Side-chain replacements in a nanobody against a Dyadobacter response regulator

The target was a response regulator transcription factor from an unclassified Dyadobacter, possibly a single domain of it: MLTSRECEIIRLIALGLPTRVIADRMCISIETVKSHRKNIIRKIPDLTDSPKALLEFAIAFEKEREKSL

The starting binder was a 125-residue nanobody, numbered here sequentially along its chain: EVQLVESGGGLVEAGGSLRLSCVASGLTFKLYNMAWFRQVPGQEREFVSHIDALDGRTYYADSVKGRFTISRDNAKNAMYLQMNELKPDDTAVYYCAAELMGDYLPYRPSDFAFWGQGTQVTVSS

A model of the two together, with the target as the first chain:
């Protein structure tokens, strides 16, 4: 199960925001954002630990979310 | 367009077995929690089984534990329900349902965004 914070980070990554901006918007440290990113990568089947792969996943995930809105 | 299509229902004698299939299209299947519900006319939809998208963890209603097995095949965009030791009380329309993974475990009908049309299962005594 993804946490609420992980889902929020996925939405912000899908917008193309850098880690520093994500941290500012969520009022948490850059290190906490990095920790959430690693947890997301660990949880998602077949997700490569790379910035490009995570961005592509986040965009695709948000497109799936839009299908039910 | 998202579509969930159930198949495999039919008439079977008590003690028999059936295998239901649900094939999905128009969504990225591996990201979805999948569930089976069933409904008898005049009653609300009843939870039968759930399979989690992330870790594949399975959940069952008490009335079907030990007799039914849910599974999924992400390569085929499919979910299955193996139903063994069927009883007349299992007679219902069985529905496939899908909800995108998130920060909660969906288990009520209102928690699921996408639904199939249902397949009839009738168990004769």
């Amino acid at each position: 199960m993804l946490t609420s914070r992980e889902c929020e980070i996925i939405r912000l990554i899908a917008l193309g925001l850098p880690t520093r901006v994500i941290a500012d918007r969520m009022c948490i440290s850059i290190e906490t954002v990095k920790s959430h990113r690693k947890n997301i990568i660990r949880k998602i089947p077949d997700l490569t630990d790379s910035p490009k792969a995570l961005l592509e996943f986040a965009i695709a995930f948000e497109k799936e979310r839009e299908k039910s809105l | 367009e998202v579509q969930l299509v159930e198949s495999g229902g039919g008439l079977v004698e008590a003690g028999g077995s059936l295998r239901l299939s649900c094939v999905a299209s128009g969504l990225t299947f591996k990201l979805y929690n999948m569930a089976w519900f069933r409904q008898v006319p005049g009653q609300e939809r009843e939870f039968v089984s759930h399979i989690d998208a992330l870790d594949g963890r399975t959940y069952y209603a008490d009335s079907v534990k030990g007799r039914f097995t849910i599974s999924r095949d992400n390569a085929k965009n499919a979910m299955y329900l193996q139903m063994n030791e069927l009883k007349p009380d299992d007679t219902a329309v069985y529905y496939c349902a899908a909800e995108l993974m998130g920060d909660y475990l969906p288990y009520r009908p209102s928690d699921f965004a996408f639904w199939g049309q249902g397949t009839q299962v009738t168990v004769s005594s």

The site on the target took in the N-terminal stretch from M1 to C7, a patch from K43 to D46, and a helical face running from F57 to S68. The nanobody's CDR1 met that face, CDR2 approached the N-terminus, and CDR3 spanned both. All structures were computed, as was every verdict on whether binding rose, fell or held; nothing was measured. Each round was compared with the reference, the best design up to that point.

1. G102P replaced a CDR3 glycine whose backbone hydrogen-bonded to that of target L2. The variant ranked lower. It could not be placed reliably on the target. Proline lacks an amide hydrogen and restricts the backbone, either of which could have upset the pairing.

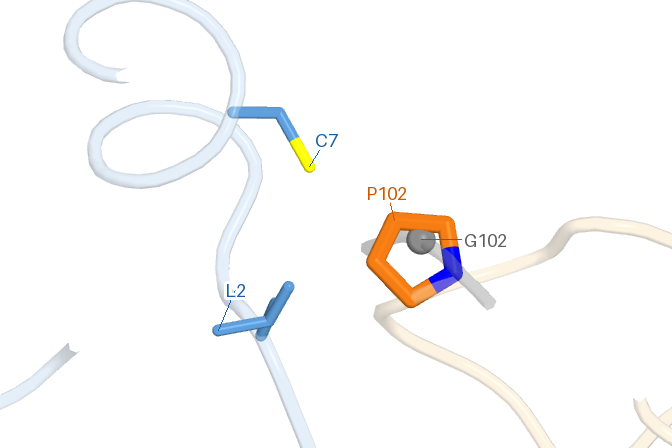
G102P near target L2 and C7, with the old side chain gray, the new one orange and target residues blue. In every panel, a dashed line is a polar contact in that particular model; the text goes by what most predictions agree on, which may be fewer bonds.

2. F114N changed a CDR3 ring that rested against target K67 and S68. Predicted affinity was far lower, and no dependable binding mode emerged. Small, polar asparagine probably could not supply the broad surface that the ring offered to the lysine's aliphatic stem.

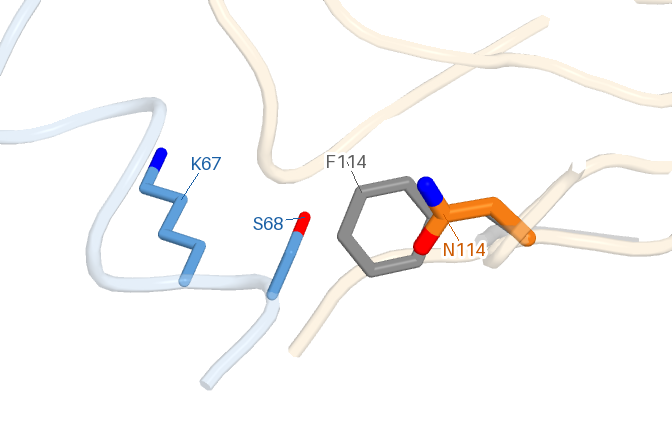
F114N beside target K67 and S68.

3. D52R reversed the charge of a CDR2 residue with no lasting hold on the target. It was predicted to bind more tightly and became the reference. The arginine lay against target M1, while binder L54 traded M1 for target P45. The longer side chain probably helped by reaching a surface that aspartate could not.

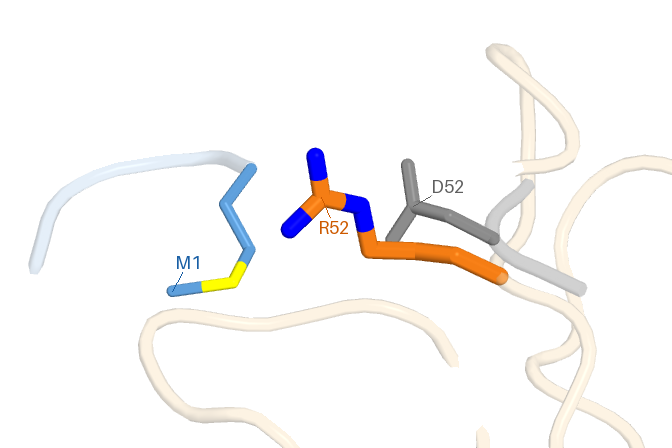
D52R with target M1.

4. L27W enlarged a CDR1 leucine that only grazed target E64 and K67. The replacement was predicted to be very harmful, and the complex became uncertain. So slight a contact hardly explained this; the leucine may have supported its own loop in a space too small for tryptophan.

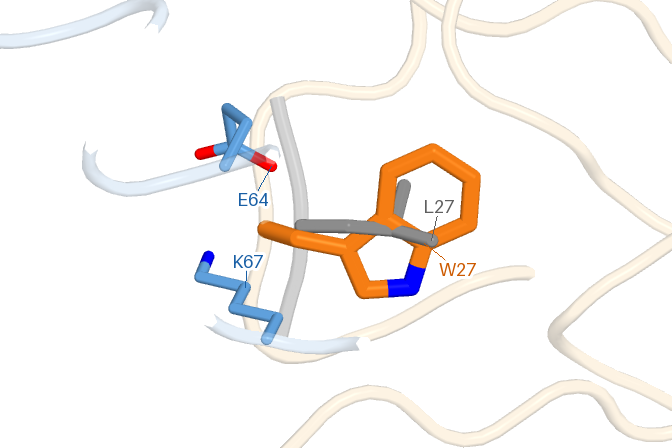
L27W overlaid on the reference's pose, near target E64 and K67.

5. L27R put a positive charge at the same position, on the fringe of target E64 and K67. This ranked far lower, with no convincing placement despite the nearby glutamate. Both results suggested that CDR1 needed a nonpolar side chain of about leucine's size here.

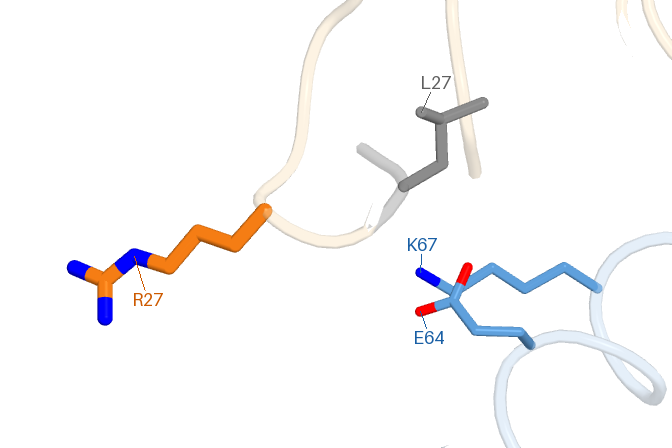
L27R overlaid on the reference's pose, near target E64 and K67.

6. Y32F removed the hydroxyl from a CDR1 tyrosine that both leaned on target E64 and hydrogen-bonded to it. Predicted affinity was lower. The ring stayed against E64 but the hydrogen bond was gone, the likely cause of the loss.

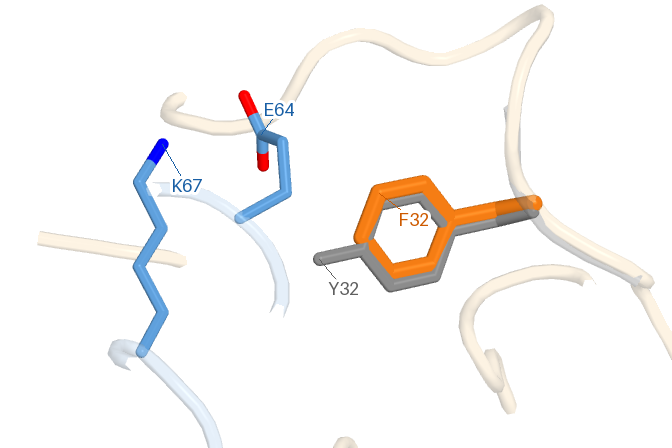
Y32F beside target E64 and K67.

7. Y32L exchanged that tyrosine, with its two kinds of contact to target E64, for a branched aliphatic residue. The variant was predicted to bind far more weakly, and its position on the target was unresolved. Since phenylalanine had cost less, the flat ring seemed to matter in its own right.

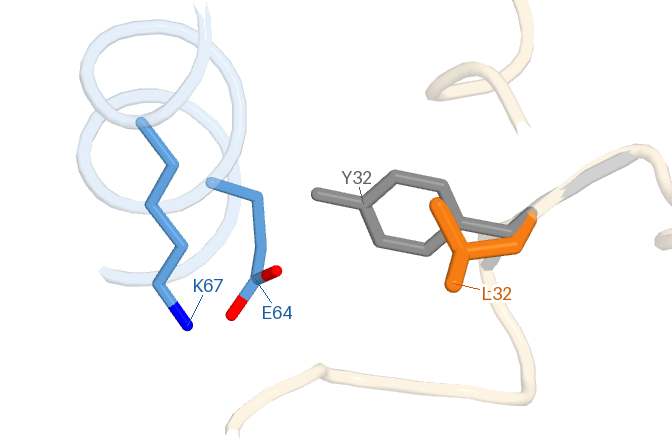
Y32L overlaid on the reference's pose, with target E64 and K67.

8. T28I altered a CDR1 threonine that sat against target E64 and hydrogen-bonded to it through both side chain and backbone. It ranked higher and was carried forward. Isoleucine gave up the side-chain bond but kept the backbone bond and the close contact. Nonpolar cover for the glutamate's stem was apparently worth more than the hydroxyl.

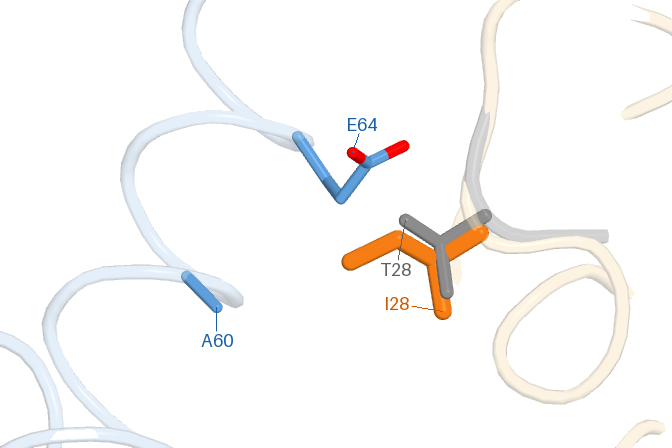
T28I near target A60 and E64.

9. M101A shortened a CDR3 methionine nestled among target L2, I44 and F61. The replacement was predicted to be beneficial and joined the reference. Alanine only brushed L2 and F61, while binder R52 lay against target M1 and binder L54 moved from target P45 to L2. Lost contact alone could not explain a gain; perhaps methionine had crowded the site, and trimming it let neighbouring residues settle.

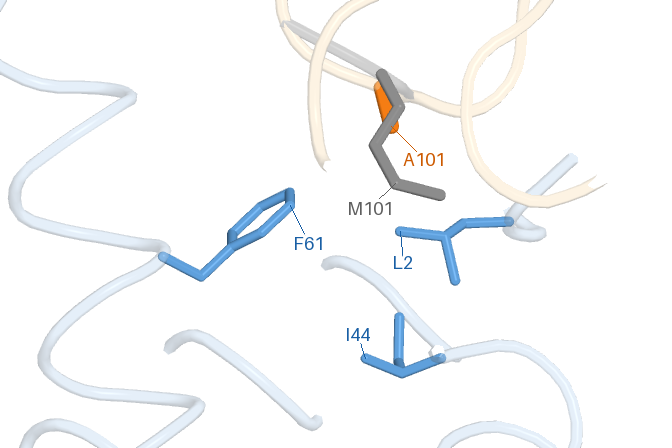
M101A among target L2, I44 and F61.

10. Y32D placed an acid where the CDR1 tyrosine met and hydrogen-bonded to target E64. It was predicted to be strongly deleterious, leaving no trustworthy model of the complex. Aspartate lacked the ring and probably also repelled the glutamate.

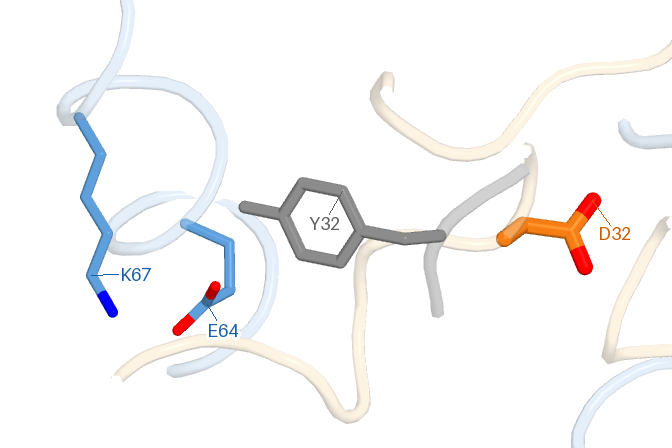
Y32D overlaid on the reference's pose, with target E64 and K67.

11. A113S added a hydroxyl to a CDR3 alanine at the very edge of target S68. The change was predicted to be neutral and was not kept. Serine made the same faint contact, suggesting that the hydroxyl had found no useful partner.

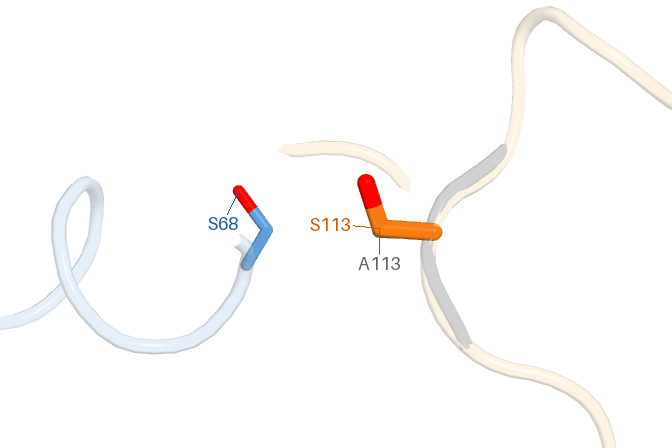
A113S beside target S68.

12. L54I shifted the branch point of a CDR2 leucine lying against target L2 and I44. The variant ranked lower. Isoleucine kept both contacts and added target K43, so the contacts did not account for the drop. Branching nearer the backbone may have suited the loop less well.

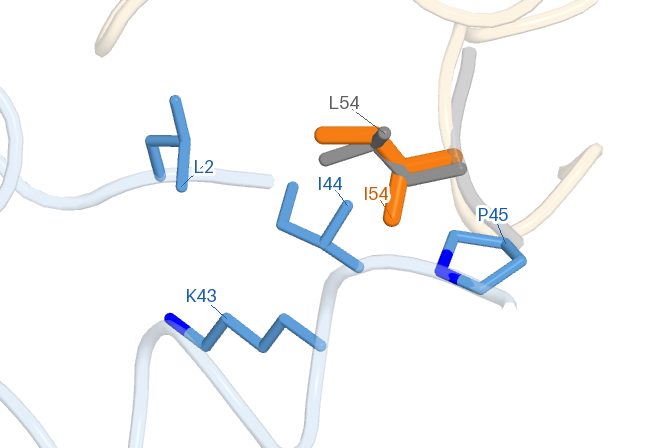
L54I with target L2, K43, I44 and P45.

13. L100F enlarged a CDR3 leucine seated against target F61, E64 and R65. Predicted affinity was much lower. The ring kept those partners, and binder L31 and Y32 gained contacts on the same helix. However, binder G102 lost its backbone bond to target L2, and binder F114 lost target S68. The extra bulk probably pushed CDR3 out of position.

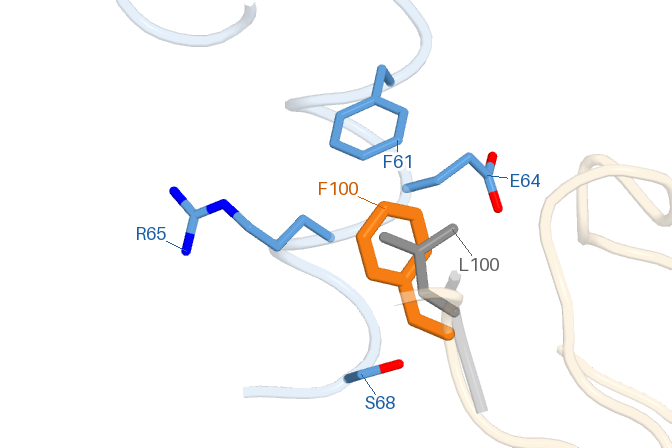
L100F against target F61, E64, R65 and S68.

14. L105I reshaped a CDR3 leucine that just skimmed target M1. It was predicted to be harmless but no improvement, and the reference stood. Isoleucine made fuller contact with M1, which apparently counted for little at this position.

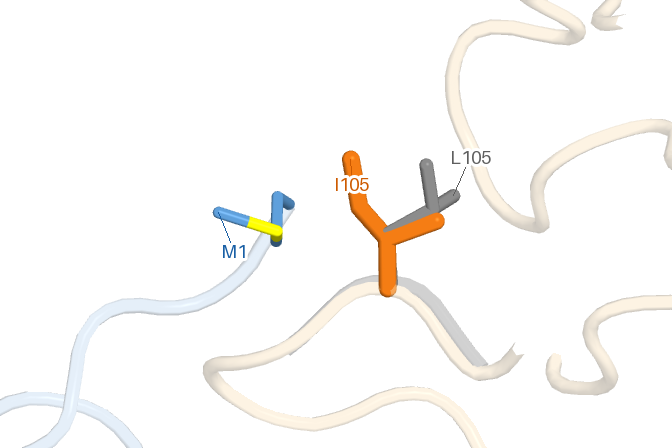
L105I next to target M1.

15. Y104H swapped a CDR3 tyrosine, also in glancing contact with target M1, for a smaller ring. The variant ranked about level and was set aside. Histidine touched M1 just as lightly, so neither ring seemed to contribute much to the interface.

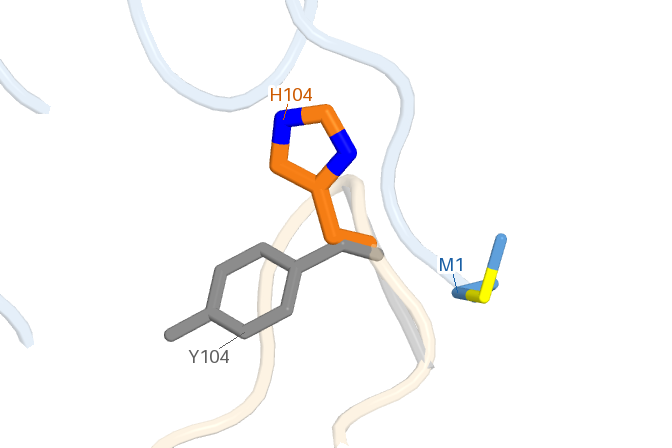
Y104H next to target M1.

16. Y32M substituted a flexible chain for the CDR1 tyrosine that rested on and hydrogen-bonded to target E64. It was predicted to bind much more weakly, and no reliable arrangement was found. As with leucine, hydrophobicity alone seemed unable to stand in for the ring and hydroxyl.

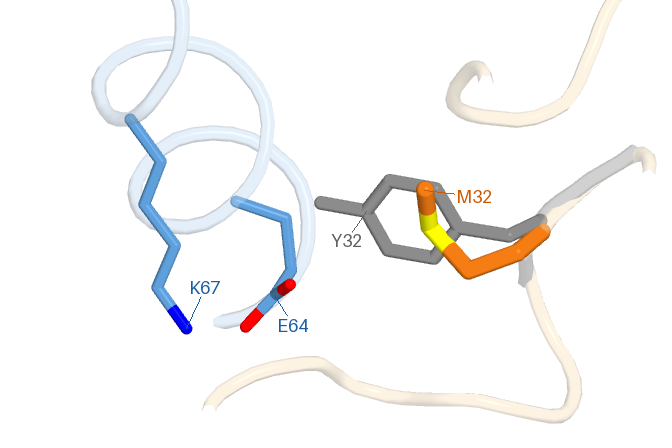
Y32M overlaid on the reference's pose, with target E64 and K67.

17. D55I made a CDR2 aspartate nonpolar where it scarcely reached target M1. The replacement was predicted to be deleterious. The contact remained marginal and offered no explanation; aspartate may simply have suited the CDR2 turn better.

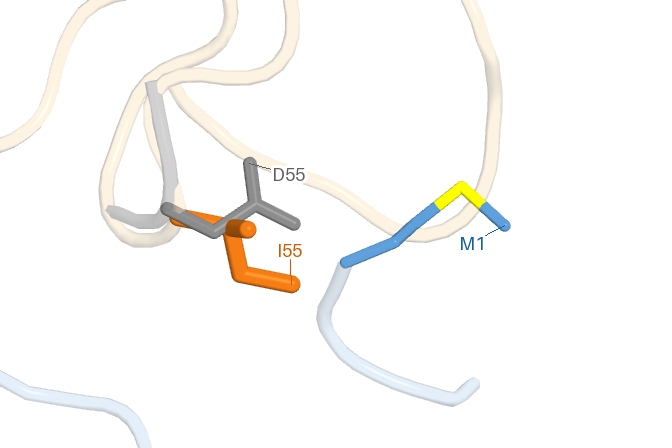
D55I near target M1.

The best design overall carried T28I+D52R+M101A and ranked far higher than the start: EVQLVESGGGLVEAGGSLRLSCVASGLIFKLYNMAWFRQVPGQEREFVSHIRALDGRTYYADSVKGRFTISRDNAKNAMYLQMNELKPDDTAVYYCAAELAGDYLPYRPSDFAFWGQGTQVTVSS

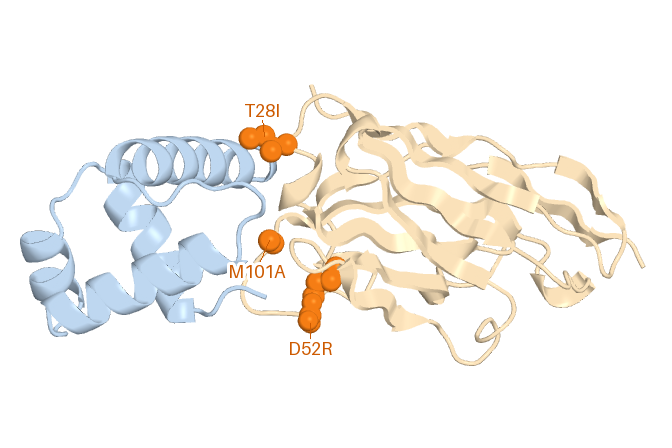
The whole final complex, with the target pale blue, the binder pale orange and the side chains that differ from the start as orange spheres.

Its interface was predicted with confidence. Along the target's helix, binder L31 met F57, binder I28 and Y32 held E64, binder L100 lay against F61, E64 and R65, and binder F114 covered K67 and S68. The backbone of binder G26 bonded to target K67, and binder K30 bonded to the backbone of target P45. Toward the N-terminus, binder R52 met target M1, L54 met target L2 and I44, G102 paired with the target's L2 backbone, and D103 rested on target T3 and S4.

The predictions favored a binder that gripped both the helix around target E64 and the N-terminal stretch. For the helix, that meant tyrosine at binder position 32, with both ring and hydroxyl, isoleucine over threonine at 28, leucine at 100 and the phenylalanine ring at 114. For the N-terminal side, it meant a long arginine at 52, leucine at 54, a small residue at 101 and glycine at 102. Binder positions 104, 105 and 113 tolerated conservative changes without gain. The predictions argued against bulk or charge at binder position 27, any loss of the ring at 32, a larger residue at 100, proline at 102, asparagine at 114 and isoleucine at 54 or 55.